# Shaping a minibinder for a Porphyromonas somerae glycosyltransferase

The target is a family 2 glycosyltransferase from Porphyromonas somerae, possibly just one domain of it. The binding site combines a strand, a neighbouring helix and their adjoining loops.

Target sequence: MVKSTNRMNTTKLLSIIIPAYNVAPYIGKCLDSCLNQDIPHEHYEIIVVDDGSKDDTALVVKQYCNEYPNISYHYQETVAHSSLGVLV

Starting binder, 69 residues: MEERLERIVERLLERLRESGLPYSEDNGDIRIIIELHPEEPSELRPVFEIEFRGGRVRRIRIREEPPEQ

Backbone model:
Amino acid sequence: MVKSTNRMNTTKLLSIIIPAYNVAPYIGKCLDSCLNQDIPHEHYEIIVVDDGSKDDTALVVKQYCNEYPNISYHYQETVAHSSLGVLV
Amino acid sequence: MEERLERIVERLLERLRESGLPYSEDNGDIRIIIELHPEEPSELRPVFEIEFRGGRVRRIRIREEPPEQ
Repeated sequence: MVKSTNRMNTTKLLSIIIPAYNVAPYIGKCLDSCLNQDIPHEHYEIIVVDDGSKDDTALVVKQYCNEYPNISYHYQETVAHSSLGVLV
Repeated sequence: MEERLERIVERLLERLRESGLPYSEDNGDIRIIIELHPEEPSELRPVFEIEFRGGRVRRIRIREEPPEQ
């Protein structure tokens, strides 16, 4: 009677995180490649973090979000690089 | 278990290379981070950071991070 093998982690095996900045010409093919896997889309997620793009990056990514529920778009405008430890 | 996830990452990398992300020499890089989710949330989780430039893998970095809790 106790809980069955309900591992709740069955919805996501991995997360693919894509920091994006002015990549509208390329992000579609990148997302196509991430989507072209032999595991169900419900078992992984694709998270695009827009680092303040000024081109059509957001438009392209949002079109994918409308069709593919495992893709999400997040805008991040607080990229203040007071310490340039990594070459963002 | 972890071996299965590693195979999934390897297949993902292969498909990304096959896509031929078309870069001119002046185009920017695309960085992809792959965060694996082990079945035991208390275990360390591998994080793969992959940088692409000109359709080629420029750098792969693997580290293990504690769970968020």

The binder's first strand begins paired with target S15 and I17, while its first helix lies against target L13, L14 and the stretch from S33 to I39. All replacements are in the binder. Every structure and binding outcome here comes from computation, not experiment.

## Design 1: I33S, I34S, E35R

Q: If built, would the I33S, I34S, E35R variant be expected to beat the starting design at binding?

A: Probably not; it is predicted to fall short. The original I33 rests against target I17 and P19, and I34 against target L14. The variant has no reliable pose, perhaps because small, polar serines cannot cover these greasy residues.

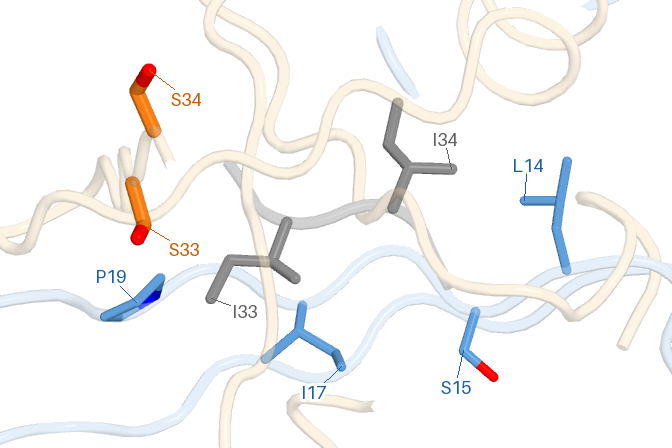
I33S and I34S laid onto the earlier pose near target L14, S15, I17 and P19, with old side chains gray, new ones orange and target residues blue. Each close-up shows one of several predicted models, with close polar atoms joined by dashes; some don't hold up in repeat predictions, and the text doesn't count them.

## Design 2: I34T, E39L

Q: Would I34T with E39L lose grip on the target?

A: Yes, the predicted grip loosens, and the pose is again uncertain. Loop residue E39 has no lasting contact to lose, so suspicion falls on putting polar threonine beside target L14. The starting design stays.

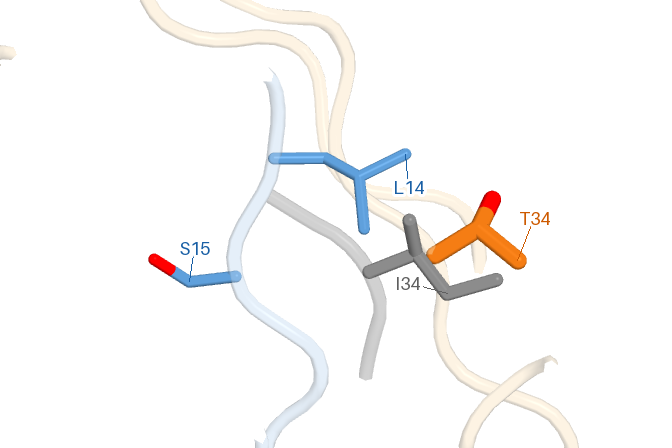
I34T laid onto the earlier pose, beside target L14 and S15.

## Design 3: L21F, E25P

Q: How does L21F with E25P compare with the starting design in computed affinity?

A: It is predicted to outperform it, and both replacements carry forward. In the binder's loop, L21 meets target K29 and C30, whereas F21 meets only C30. Binder P22 also leaves target K29, and position 25 stays off the interface. These contacts do not explain the gain.

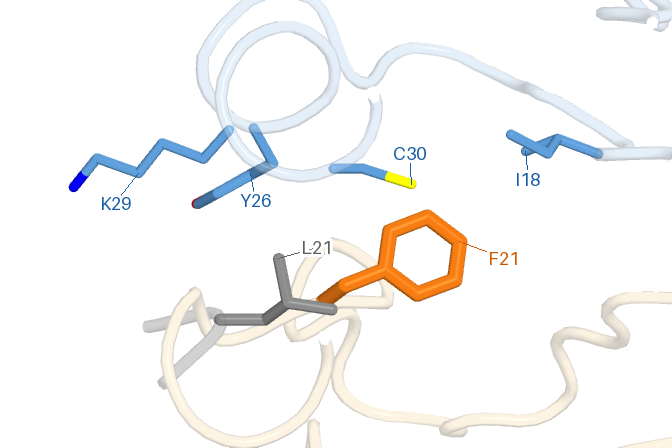
L21F among target I18, Y26, K29 and C30.

## Design 4: Y23P, I30L, I32V, E35R

Q: Would Y23P, I30L, I32V and E35R make the binder better?

A: Probably, yes, and all four are kept. In the shifted pose, L30 reaches target V23, Y26 and C30, where I30 had no stable contact. Binder D29 and R31 add backbone hydrogen bonds to target Y21 and P19. Positions 23 and 32 only graze the target, and R35 repeats the contacts of E35. Longer strand pairing and a covered hydrophobic patch may outweigh the packing lost at binder F21, I33 and I34.

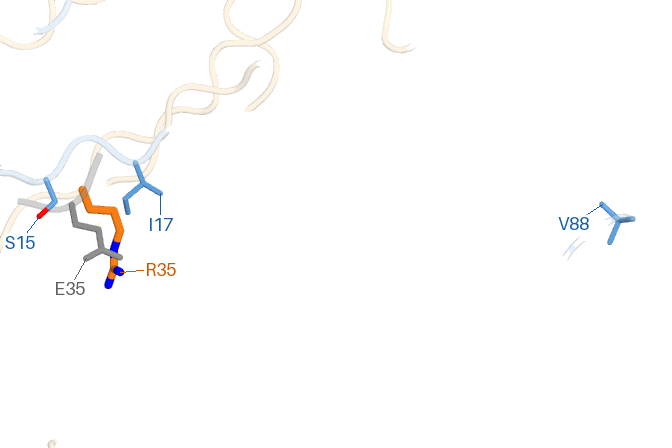
E35R with target S15, I17 and V88.

## Design 5: N27A, R35E

Q: Is a variant with N27A and R35E predicted to bind more tightly than the best design so far?

A: No, they are expected to be about even, and neither replacement is kept. Loop position 27 is marginal before and after. Like R35, E35 pairs with the backbone of target S15 and leans on target I17, suggesting that charge matters little here.

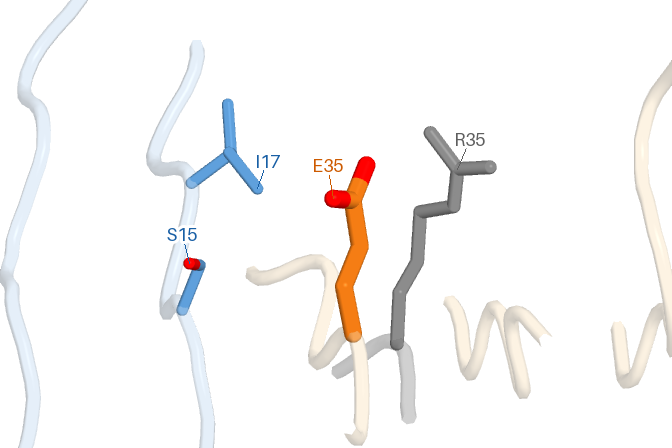
R35E beside target S15 and I17.

## Design 6: S24D, L36V, I60V

Q: Would S24D, L36V and I60V weaken the binder's hold?

A: No, the modelled hold tightens, and all three carry forward. L36 only brushes target L13 and L14, while V36 settles against L14. Valine favors strands and may fit better, though the accompanying replacements, both without direct contacts, could also contribute.

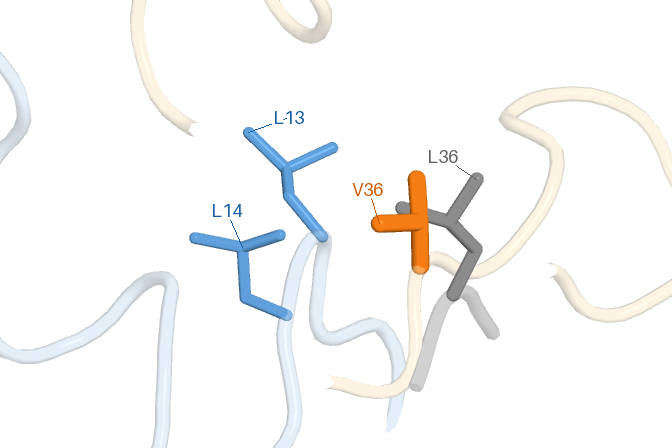
L36V next to target L13 and L14.

## Design 7: M1S, P22L, N27A

Q: Where does the modelled affinity of the M1S, P22L, N27A variant stand?

A: It is predicted to far exceed the best design so far, and takes its place. P22 rests on target Y26; L22 instead hydrogen-bonds to it through the backbone, and A27 now lies against it. Position 1 stays clear. Binder L12 and L16 gain packing with target S33 and C30, and the S19 backbone bonds to target K29, although R11 loses its salt bridge to target D38. Removing the rigid proline may let the loop settle, but no design tests that alone.

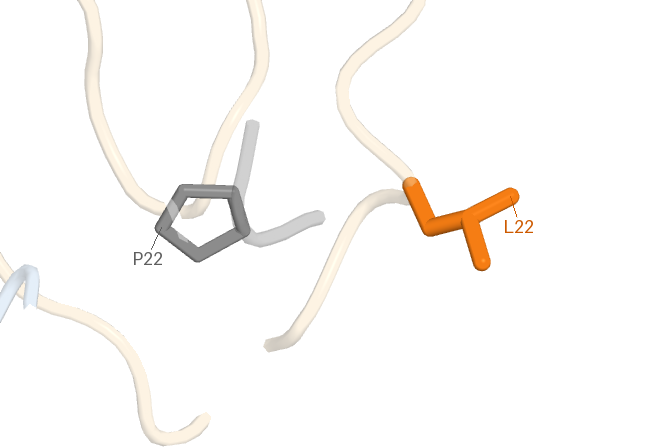
P22L with the old binder laid onto the new pose and no target residue close enough to draw.

## Design 8: R15Y, D29E, L30K, R35K

Q: Would R15Y, D29E, L30K and R35K improve the binder?

A: Probably not; it looks far worse, so the set is dropped. Y15 leans on target C30 and S33 but loses arginine's hydrogen bonds to the backbone of target S33 and N36. As the pose shifts, E29 stops pairing with target Y21, and K30 leaves target V23 and C30, a patch likely ill suited to a charge. K35 keeps the old contacts.

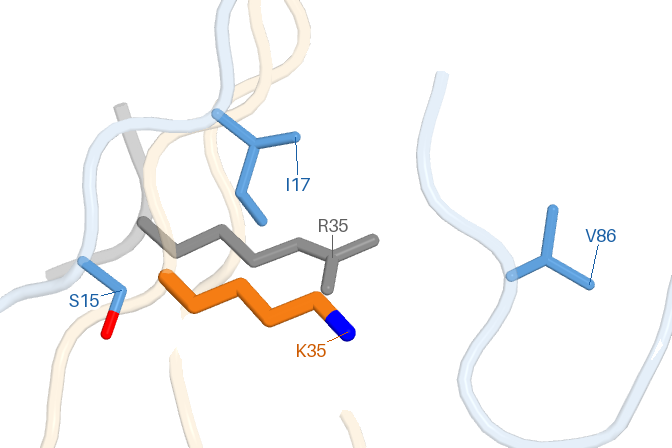
R35K with target S15, I17 and V86.

## Design 9: S19L, F52W, R58V

Q: Is the S19L, F52W, R58V variant predicted to outbind the best design so far?

A: No, it is expected to fall far short and is set aside. The pose moves, and L19 trades the bond to target K29 for glancing contact around target N36, D38 and I39. Binder L5, I8 and L12 each lose packing. Positions 52 and 58, on other strands, could act only indirectly.

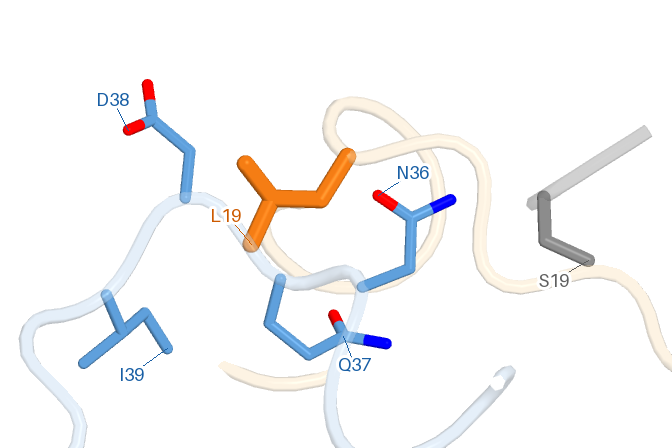
S19L near target N36, Q37, D38 and I39, with the old binder laid onto the new pose.

## Design 10: S42D, E68N

Q: Would S42D and E68N cost the binder its grip?

A: Yes, the computed grip loosens greatly, and neither is kept. Both loop positions stay off the interface. Binder L5 loses target L13, which hardly explains so large a drop.

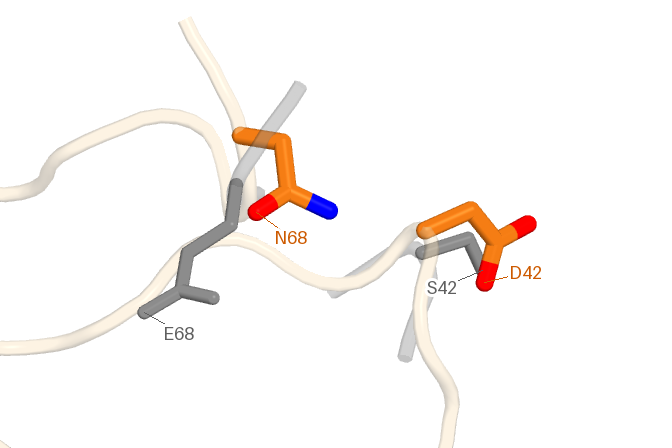
S42D and E68N, with no target residue close enough to draw.

## Design 11: D26E, R35E, H37N

Q: How does computed affinity fare with D26E, R35E and H37N?

A: It is predicted to fall far below the best design so far, which stays. H37 nestles against target K12, L13 and L14 and hydrogen-bonds to target S15. N37 keeps the backbone pairing with L13 and bonds to K12, but loses the packing and the S15 bond. E35 slips off target I17, and position 26 remains apart. Since R35E is tolerated in design 5, the missing histidine ring is the likelier cause.

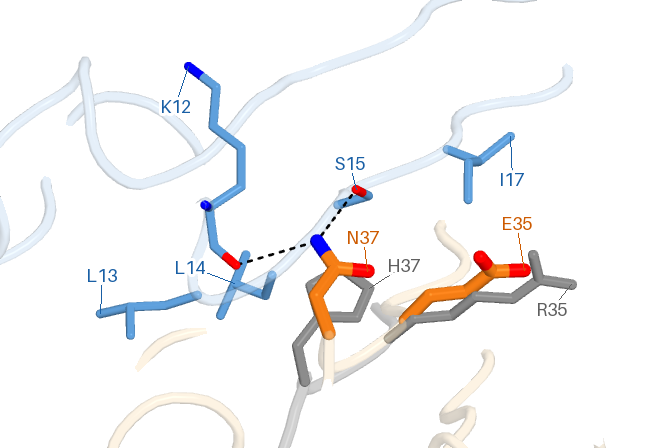
H37N and R35E along target K12, L13, L14, S15 and I17.

## Design 12: I8N, R15L, D24Q

Q: Would I8N, R15L and D24Q give a better binder?

A: Probably not; it looks much worse and is dropped. In the helix, polar N8 lets go of target I39, and leucine's side chain cannot make the bonds from R15 to target S33 and N36. In the loop, Q24 lacks the backbone bond that D24 now makes to target Y26. Any of these losses could matter.

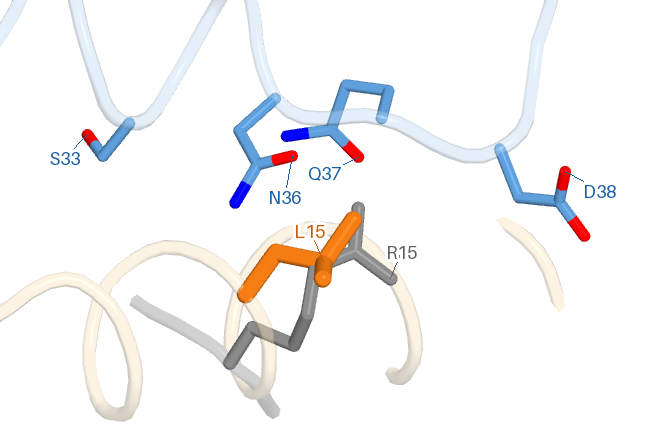
R15L near target S33, N36, Q37 and D38, with the old binder laid onto the new pose.

## Design 13: S19L, F21L

Q: Would a variant carrying S19L and F21L be expected to bind better than the best design so far?

A: Probably not; it is predicted to trail far behind and is discarded. S19 bonds to target K29, and F21 by now lies against target Y26 and K29, but neither leucine holds a contact. Binder L12 and L16 also lose packing, suggesting that this loop helps seat the helix.

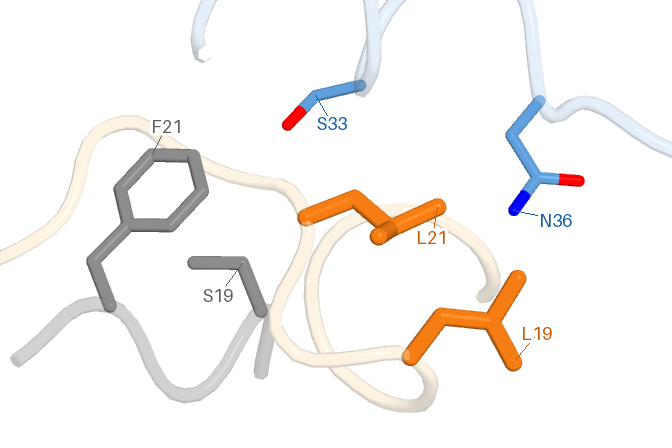
S19L and F21L near target S33 and N36, with the old binder laid onto the new pose.

## Design 14: L22Y, D29E

Q: Would the grip slacken with L22Y and D29E?

A: Yes, it is predicted to loosen, so neither is kept. Both positions retain their backbone bonds, to target Y26 and Y21 respectively. Binder L30 gains target I18 and A20, but S19 loses its bond to target K29, perhaps because the larger side chains nudge the loop.

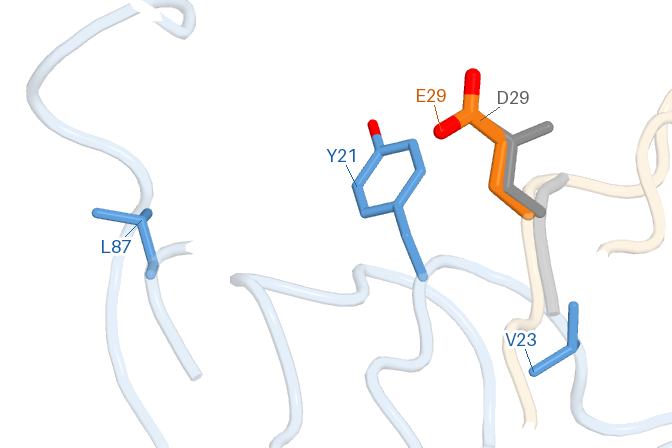
D29E with target Y21, V23 and L87.

## Design 15: V9M, L16W, D29Y, G54M

Q: How does the V9M, L16W, D29Y, G54M variant compare in predicted affinity?

A: It is expected to be far weaker and is not kept. Y29 adds contacts with target Y21 and D51, and W16 still meets target C30, while M9 and M54 lose faint contacts. Binder L5, R15 and S19 lose links to target L13, N36 and K29. Four bulkier residues may disturb the fit more than the new contacts repay.

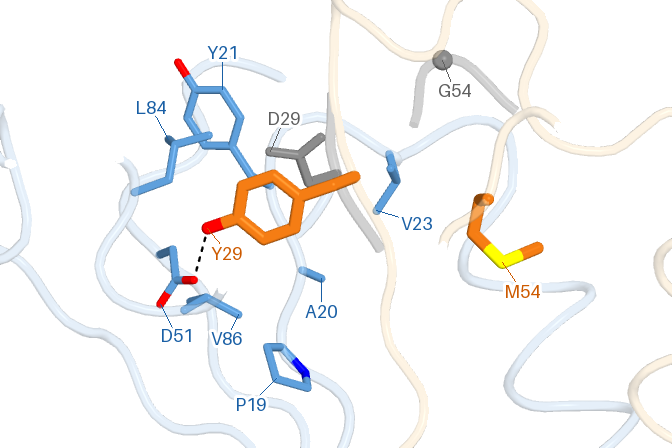
D29Y and G54M with target P19, A20, Y21, V23, D51, L84 and V86.

## Design 16: L5N, R15K, A27M

Q: Would L5N, R15K and A27M help the binder?

A: Probably not; it looks far worse, and the set is dropped. N5 abandons hydrophobic target L13 and L14, and M27 only skims target Y26, where alanine sat closely. K15 swaps arginine's bonds to the target backbone for a salt bridge with target D38. The pose shifts, and the new charge pair apparently cannot offset the lost packing.

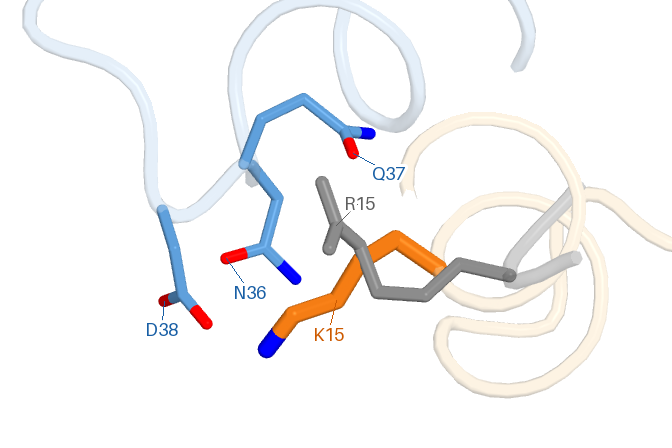
R15K near target N36, Q37 and D38, with the old binder laid onto the new pose.

## Design 17: L30V, V32L, I33S, R35Y

Q: If built, would the L30V, V32L, I33S, R35Y variant surpass the best design so far?

A: Probably not; it is predicted to fall far short, with no dependable pose, and is dropped. All four alter the pairing strand, where the old residues cover target V23, C30, I18, P19 and I17. I33S also appears in design 1, whose pose is likewise uncertain, but it is never tested alone.

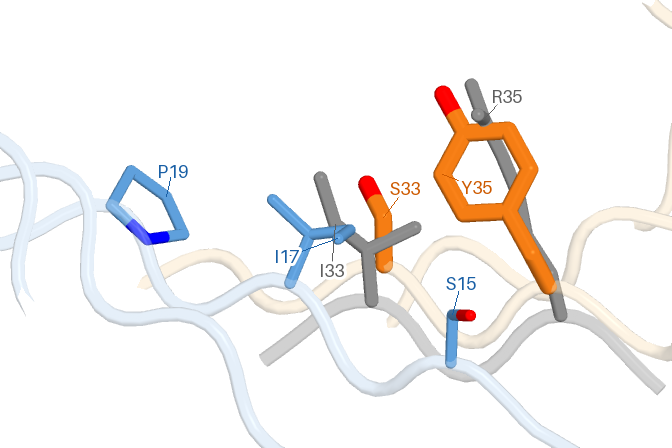
I33S and R35Y beside target S15, I17 and P19.

## What this target wants from a binder

Design 7 is the best overall, with a confidently modelled interface and far better predicted binding than the start. It carries M1S, L21F, P22L, Y23P, S24D, E25P, N27A, I30L, I32V, E35R, L36V and I60V.

Final sequence: SEERLERIVERLLERLRESGFLPDPDAGDLRVIIRVHPEEPSELRPVFEIEFRGGRVRRVRIREEPPEQ

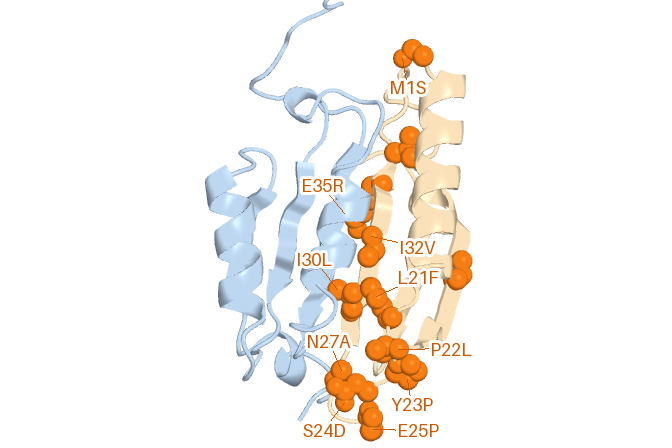
The final complex, with the target pale blue, the binder pale orange and side chains that differ from the start as orange spheres.

The predictions favor extended backbone pairing from binder positions 28 to 37 along target N22 to L13. They favor hydrophobic side chains at binder 30, 32, 33 and 34, and histidine at 37, while position 35 can take either charge.

In the binder's helix, they favor aliphatic residues at 5, 8, 12 and 16, with arginine at 15 reaching the target backbone. In the following loop, S19, F21, L22, D24 and a small A27 gather around target Y26 and K29.

Because replacements come in groups, the cautions are inferences. The predictions disfavor polar residues at the hydrophobic anchors, leucine at 19, and giving up R15 or H37, even in exchange for a new hydrogen bond or salt bridge.